Client: What surface of the target does this binder cover?

Consultant: A mostly helical face of U3 small nucleolar RNA-associated protein 6 homolog isoform X1, from Nilaparvata lugens. The starting minibinder lays two helices across a hydrophobic patch bordered by charged side chains. All structures and binding outcomes here come from computation, not measurement.

Client: The target sequence is: MRMHLVWDEVGEATAILDEANLALQGDAALPLWQHMLLYWLANDPTKHKVKVNEFLKKASNMENQPAICNHFRVIWLGWIVLKKGISAARDFYLKMAKRSPPCLQLHHKMIEYEKMQEDCNEACLRIYYVLACIHFGTDNKEIWLDYFRFEKEYGKPGQMGDLYNDACSYLNKSLVEQFKEEYNQLNK

The starting binder is: RRRRRDDDDDDDETPAERRRRIRRKLLRVARKGAEVFKQIRSSPGTRRQAARLRRRIDEYEDDDDD

This is the structural model for those sequences.
């Protein structure tokens, strides 16, 4: 990778990375992609803002390479929060959360960034938990439990029972009993 | 007997149909969230943000209800 990089040419750098992806199996190329991003950031990130954005867009579109794609979608979300603010990040998250492959960490980070806002938006948080449960709720009891912790803090009392029944019906049967045990520890 | 008092509706539902029904229910919760966000008194940008959130959620339903 480093031997053939042109200092300021993102198109040539990403073409070399694309060739590396063909020669290497999926996750083996991730350190090369990460090294390139760190190179742009270390060499005056304000001068390379356009190049960083182009790189993050390219990496985030590699749907056939889930390890690379999901890693950089999460980094891109954080970059958008930092450079454009939470309103832009909300739109970006909703676009990316719908795309294959599913990325659990994208939901976790969006929730984290929303909670960092001075006026943490309960309605937005509910959207993020709902979408996380839609994508991961069959096989992940922890995302349901996180959603219940959120609704216990912010939600209306009568909604918890209906949500509990939904979770038990959505989860794979093998997870339902452990989910019920952990739910009972949260609620009396 | 076409309509029963007991839980016959649950007996006819496959796991995939059940998850799809719950998914639609959850998306309605998300849509209400965007409407609540619109109703919160905040900056002039709040109405624009609420409209964008609603549009993105509607795109979810259109793609996944098929």

What does R18A do in the binder's first helix?

Consultant: It is expected to help. Arg18 hydrogen-bonds to the backbone of target Ser169, while alanine makes no lasting contact. That bond appears dispensable, and alanine may simply suit the helix. This becomes the best design so far.

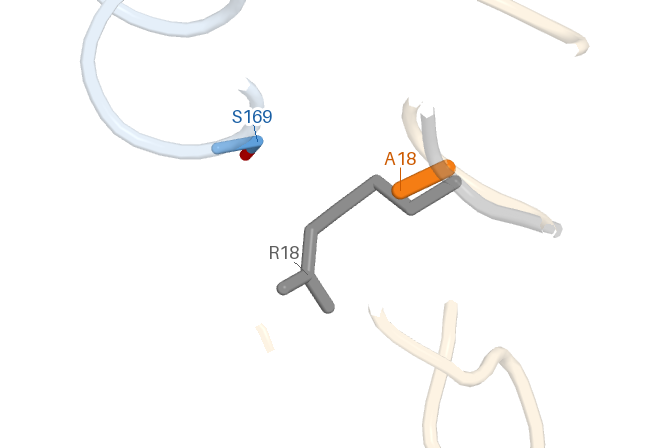
R18A beside target Ser169, with the old side chain gray, the new one orange and target residues blue. Here and below, any dashes link polar atoms that lie close in one sampled model; only those that persist from model to model count as bonds in the text.

Client: What about I22L with D63Q?

Consultant: That candidate ranks far lower. Binder Ile22 rests against target Asp166, Ser169 and Tyr170, and loop residue Asp63 forms a salt bridge with target Lys98. The model cannot place the mutant reliably, so either the altered shape or the lost charge could be responsible.

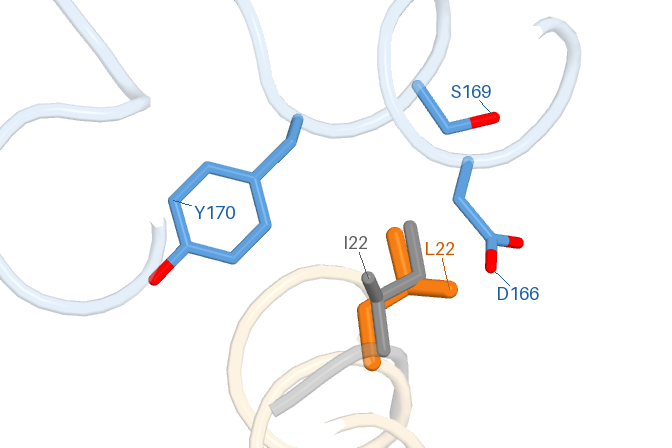
I22L with target Asp166, Ser169 and Tyr170.

Client: And R2N, near the N-terminus?

Consultant: It ranks about the same and is not kept. Neither side chain engages the target from this loop.

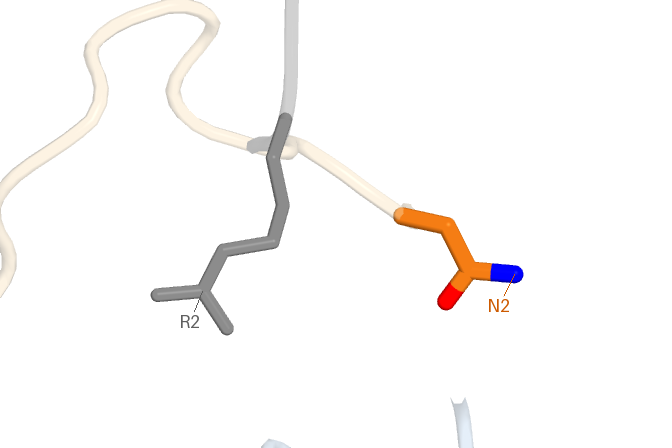
R2N, with the old binder laid onto the new pose and no target residue close enough to draw.

Client: How do K25R and R56F fare together?

Consultant: The binder is more likely to bind, by the model, and both are carried forward. Arg25 preserves the salt bridges to target Asp162 and Asp166. In the second helix, Arg56 pairs with target Asp91 but sits near the like-charged Lys95; phenylalanine instead lies against Leu94, Lys98, Ile127 and Leu131. Less repulsion and more hydrophobic contact may help, though Arg25 could also contribute.

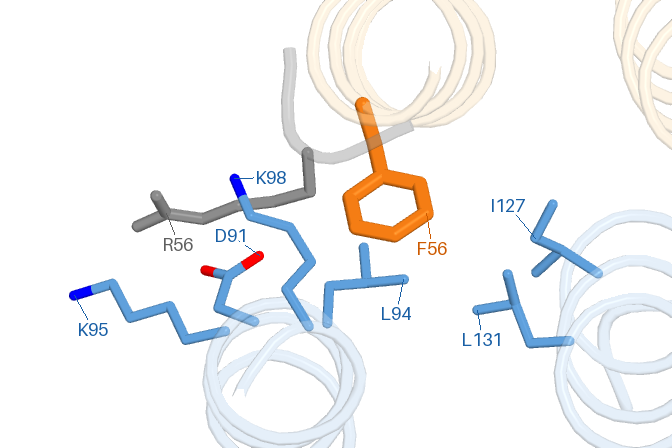
R56F among target Asp91, Leu94, Lys95, Lys98, Ile127 and Leu131.

Client: What happens with L26D, L27F and F37L?

Consultant: They are expected to hurt greatly, and leave the pose uncertain. In the best design so far, Leu26 meets target Val130 and Trp144, Leu27 meets Ile134, and Phe37 meets Asn121 and Ala123. Putting aspartate's charge on a hydrophobic surface is a plausible cause, but it is not tested separately.

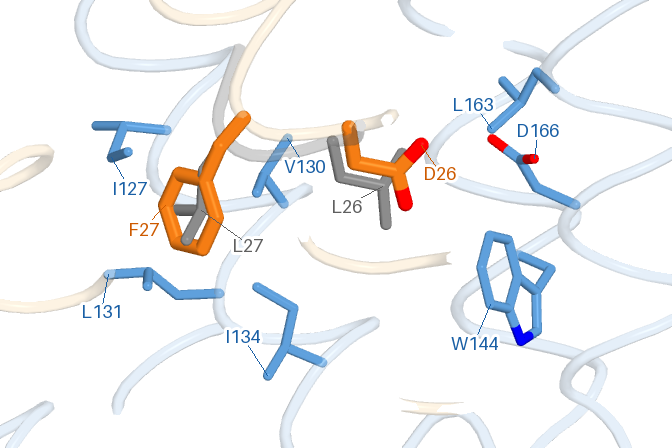
L26D and L27F laid onto the earlier design's pose, near target Val130, Ile134 and Trp144.

Client: And A30V with Y60Q?

Consultant: The pair ranks far lower, with no dependable placement. Binder Ala30 sits against target Ile127, where valine needs more room. Binder Tyr60 covers target Lys98 and Leu131 and hydrogen-bonds to His135, a combination glutamine may be unable to reproduce.

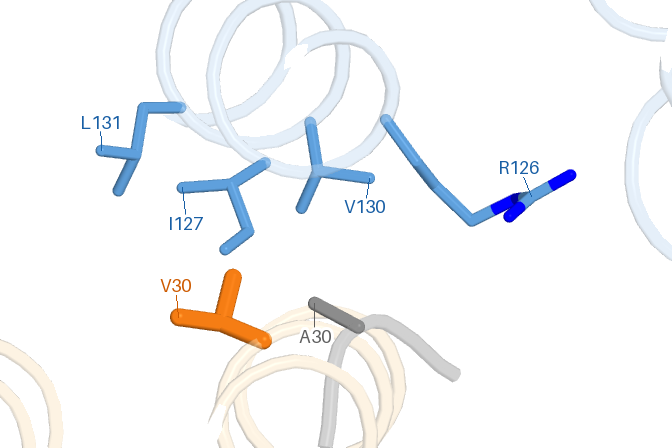
A30V beside target Arg126, Ile127, Val130 and Leu131.

Client: What if A34S and F56Y each add a hydroxyl?

Consultant: That candidate is much less likely to bind, by the model. Position 34 only grazes target Ala123 either way. Tyr56 gains a hydrogen bond to the backbone of target Leu94 but loses phenylalanine's contacts with Lys98 and Ile127. These modest shifts do not readily explain so large a drop.

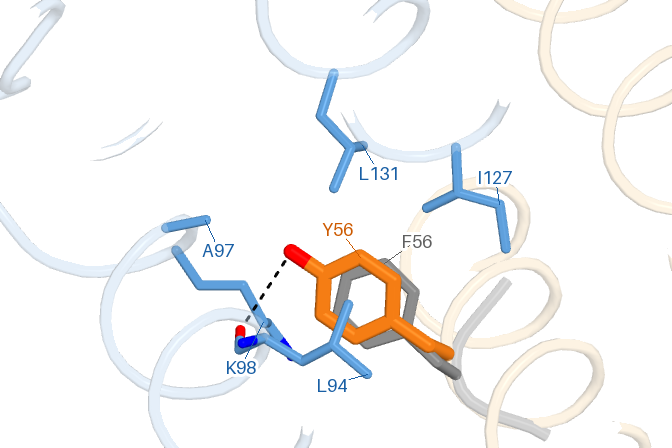
F56Y near target Leu94, Lys98, Ile127 and Leu131.

Client: How about R25P with E59L?

Consultant: They are expected to hurt badly, and the model finds no convincing arrangement. Proline removes the charge that pairs with target Asp162 and Asp166, and tends to disrupt helices. It is the likelier cause, since binder Glu59 only brushes target Lys98.

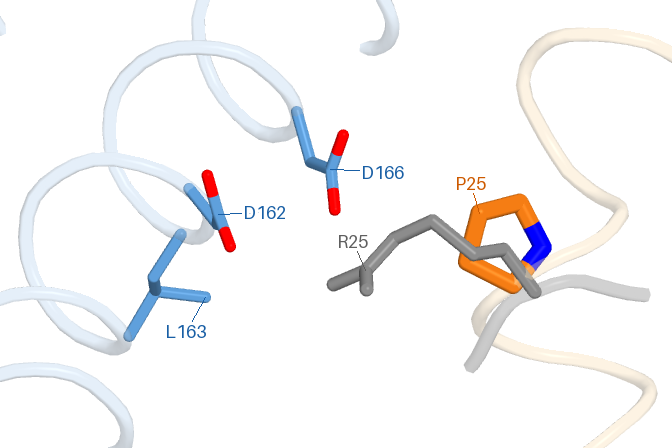
R25P beside target Asp162, Leu163 and Asp166.

Client: What do F37Q and L53Y do?

Consultant: They rank lower. Gln37 still touches target Ala123 but loses Asn121. Where Leu53 meets target Ala123 and Cys124, tyrosine reaches Arg90, Leu94, Cys124 and Ile127 and hydrogen-bonds to Tyr128. The wider reach may not repay losing the ring at 37, or the added bulk may itself be a burden.

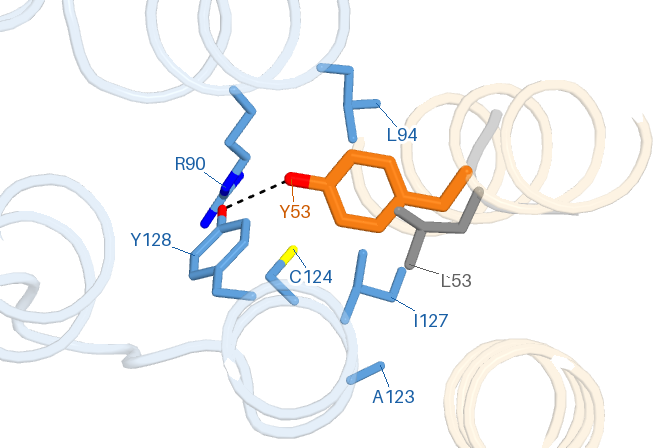
L53Y among target Arg90, Leu94, Cys124, Ile127 and Tyr128.

Client: And D11P, G33S and A34I?

Consultant: Together they are expected to help, and all three join the best design so far. Gly33 and Ala34 hardly reach the target. Ser33 now nestles against target Ala123 and Arg126, hydrogen-bonding to the latter, while Ile34 meets Ile127. They plausibly fill spare space. Loop position 11 stays out of contact, though an indirect effect is possible.

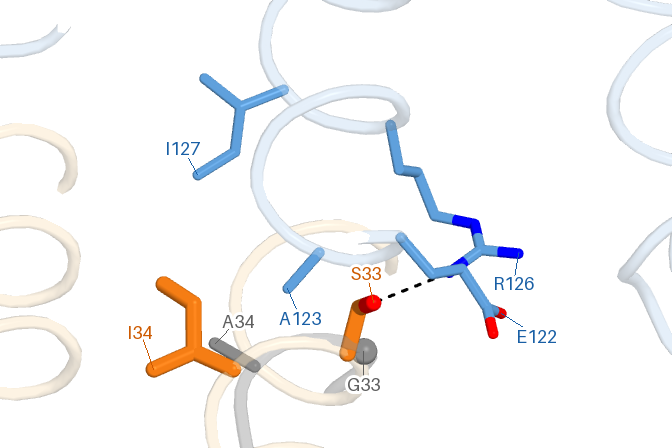
G33S and A34I facing target Glu122, Ala123, Arg126 and Ile127.

Client: What about F37Y with F56Q?

Consultant: This candidate ranks higher and becomes the best design so far. Tyr37 keeps target Asn121, exchanges Ala123 for Cys124 and hydrogen-bonds to Arg90. Gln56 gives up target Leu131, but lies along Leu94 and Lys95 and hydrogen-bonds to Lys98. Both seem suited to the border between hydrophobic and charged surface. Binder Leu26 and Val29 also gain contact with target Ile134 and Val130, respectively.

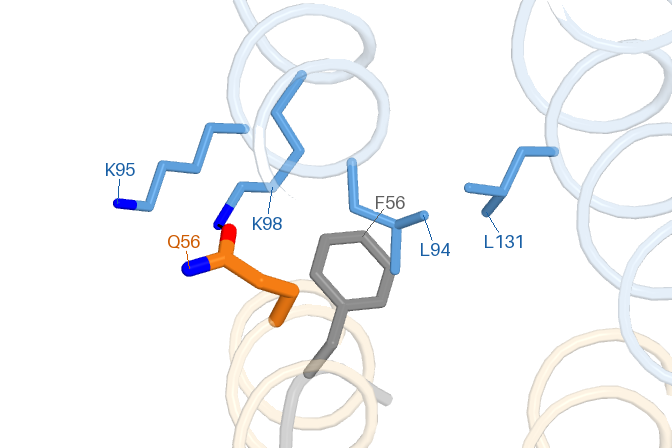
F56Q beside target Leu94, Lys95, Lys98 and Leu131.

Client: Suppose R23A is combined with Q56F?

Consultant: The binder is less likely to bind, by the model. Ala23 still touches target Ile134, as arginine does. Phe56 recovers target Leu131 but cannot hydrogen-bond to Lys98, and binder Leu26 and Val29 lose contacts. That hints at a preference for glutamine, although the arginine could matter too.

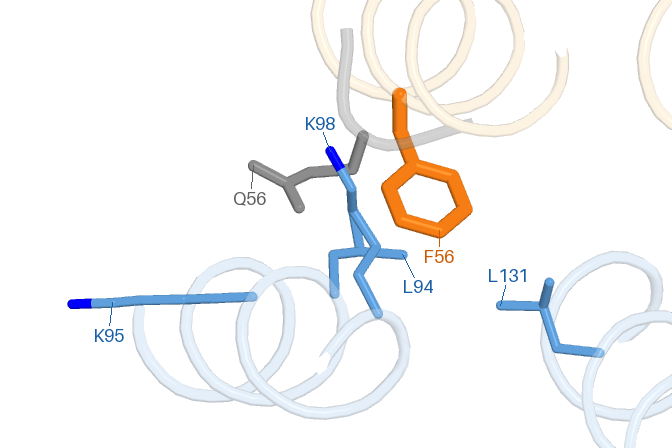
Q56F with target Leu94, Lys95, Lys98 and Leu131.

Client: How do A30V, A51D and Y60Q turn out?

Consultant: They rank far lower. Val30 presses more fully against target Ile127 and Val130 and reaches Leu131, while position 51 stays off the interface. Gln60 merely skims target His135, losing tyrosine's hydrogen bond and its cover over Lys98 and Leu131. That loss could well outweigh valine's new contacts.

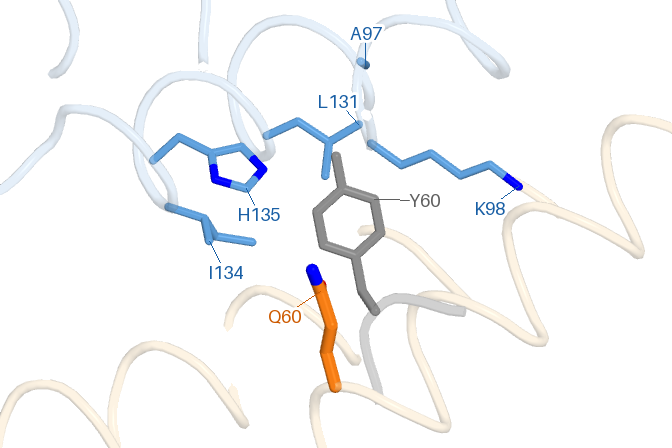
Y60Q near target Lys98, Leu131, Ile134 and His135.

Client: And Q56F with Y60Q?

Consultant: The pair is expected to hurt severely. Phe56 again trades the hydrogen bond to target Lys98 for hydrophobic contact, and Gln60 loses Leu131 and His135, scarcely reaching Lys98. Every candidate with Y60Q has fallen far, which suggests the tyrosine matters, although it never changes alone.

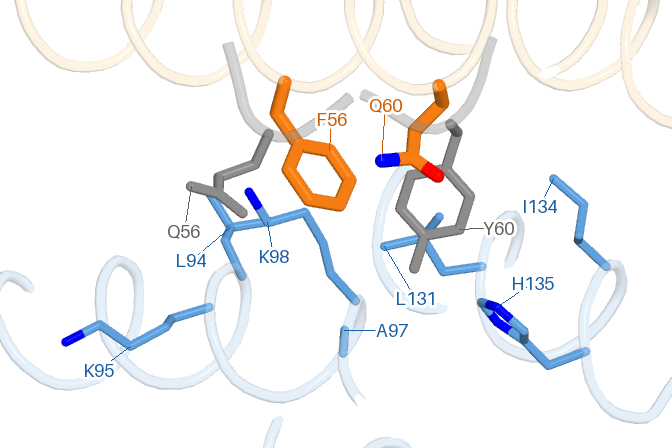
Q56F and Y60Q near target Leu94, Lys98, Leu131 and His135.

Client: What does Q49L do by itself?

Consultant: It ranks lower. In the second helix, Gln49 hydrogen-bonds to target Ser87, including its backbone, and leans on Arg90. Leucine keeps Arg90 and adds Cys124 but cannot make those bonds. This lone mutation suggests the site prefers a polar partner.

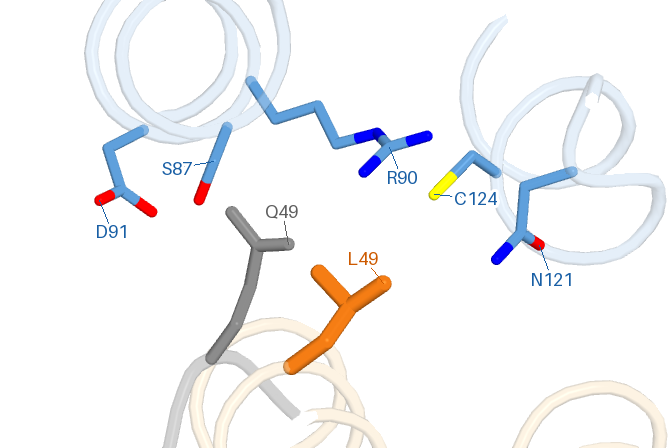
Q49L with target Ser87, Arg90 and Cys124.

Client: What about Y37F, Q49M and Q56R?

Consultant: That candidate is far less likely to bind, by the model. Phe37 loses the hydrogen bond to target Arg90, and Met49 loses the bonding to Ser87. Arg56 swaps the bond to target Lys98 for a salt bridge with Asp91, while bringing positive charge back near Lys95. The costs may accumulate.

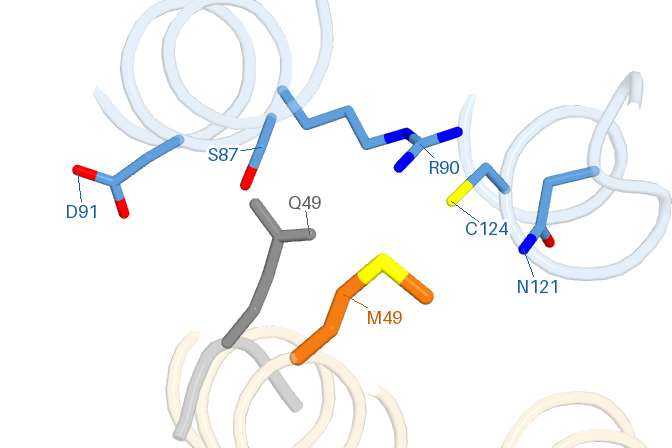
Q49M beside target Ser87, Arg90 and Cys124.

Client: And L26M, Y37G and E59R?

Consultant: They are expected to hurt greatly. Met26 keeps target Val130 and leaves Ile134 for Cys133, Trp144 and Tyr147. Gly37 loses tyrosine's contacts altogether and may loosen the helix. Arg59 replaces a salt bridge to target Lys98 with a like charge that hardly reaches it. Any of these could contribute.

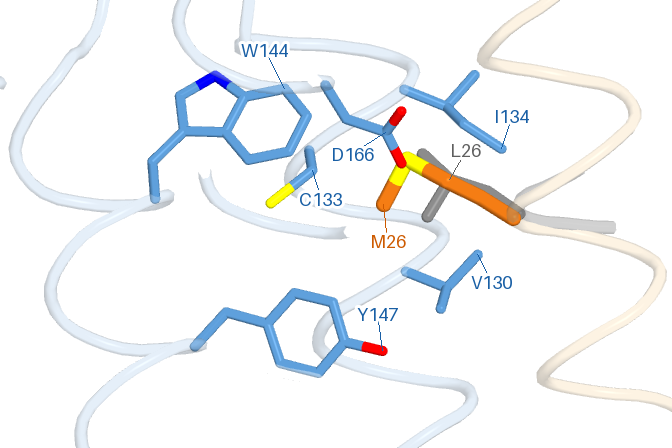
L26M among target Val130, Cys133, Ile134, Trp144 and Tyr147.

Client: How does Q56F fare with E61F?

Consultant: It ranks lower. Loop position 61 has no lasting target contact with either side chain. Phe56 regains target Leu131 but loses the hydrogen bond to Lys98, while binder Leu26 and Val29 lose Ile134 and Val130. This again points toward glutamine, without excluding a cost from Phe61.

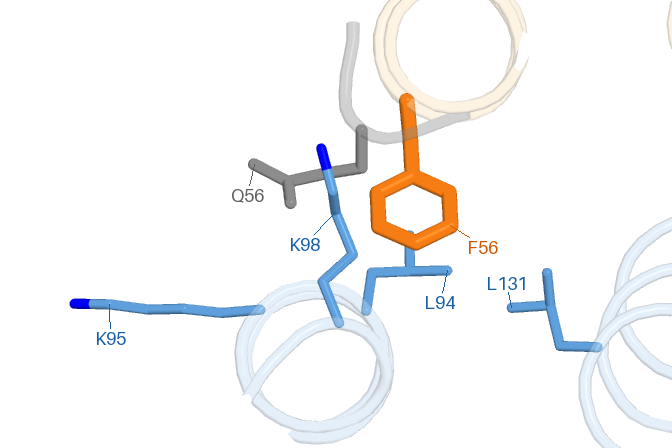
Q56F near target Leu94, Lys95, Lys98 and Leu131.

Client: Which design comes out best overall?

Consultant: The one carrying D11P, R18A, K25R, G33S, A34I, F37Y and R56Q relative to the start. It ranks far higher than the starting binder, and its predicted interface is confident.

Its sequence is: RRRRRDDDDDPDETPAEARRRIRRRLLRVARKSIEVYKQIRSSPGTRRQAARLRRQIDEYEDDDDD

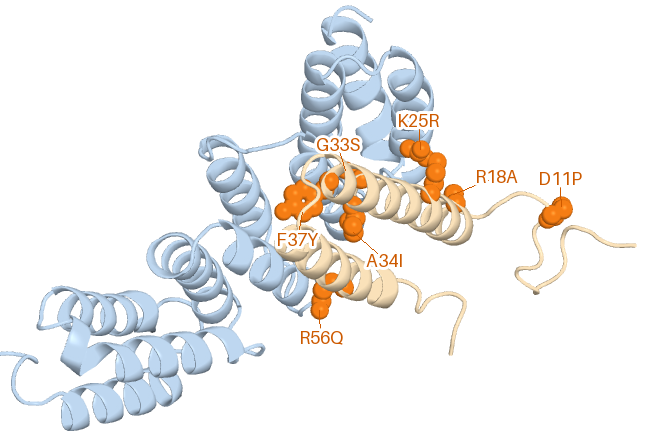
The final complex, with the target pale blue, the binder pale orange and side chains that differ from the start as orange spheres.

Client: So what does this target want from a binder?

Consultant: The predictions favor a hydrophobic center with well-matched polar edges. In the first helix, binder Leu26, Leu27, Val29 and Ile34 cover target Ile127, Val130 and Ile134, while Ile22 rests by Tyr170. In the second, Leu53 and Ile57 meet target Leu94, and Tyr60 offers a ring for Leu131 and a hydrogen bond for His135.

Around that center, they favor a positive side chain at binder position 25 for target Asp166, a small polar one at 33 by Ala123 and Arg126, and tyrosine at 37 for Arg90. Neutral, hydrogen-bonding glutamines suit 49 and 56, facing target Ser87 and Lys98, and binder Glu59 complements that lysine. Position 18 does better with alanine than arginine.

The predictions argue against charge at 26, proline at 25, losing the rings at 37 or 60, hydrophobic replacements at 49, and positive charge beside the target's lysines. Most of these lessons come from combined mutations, so they are less certain than those at 18 and 49.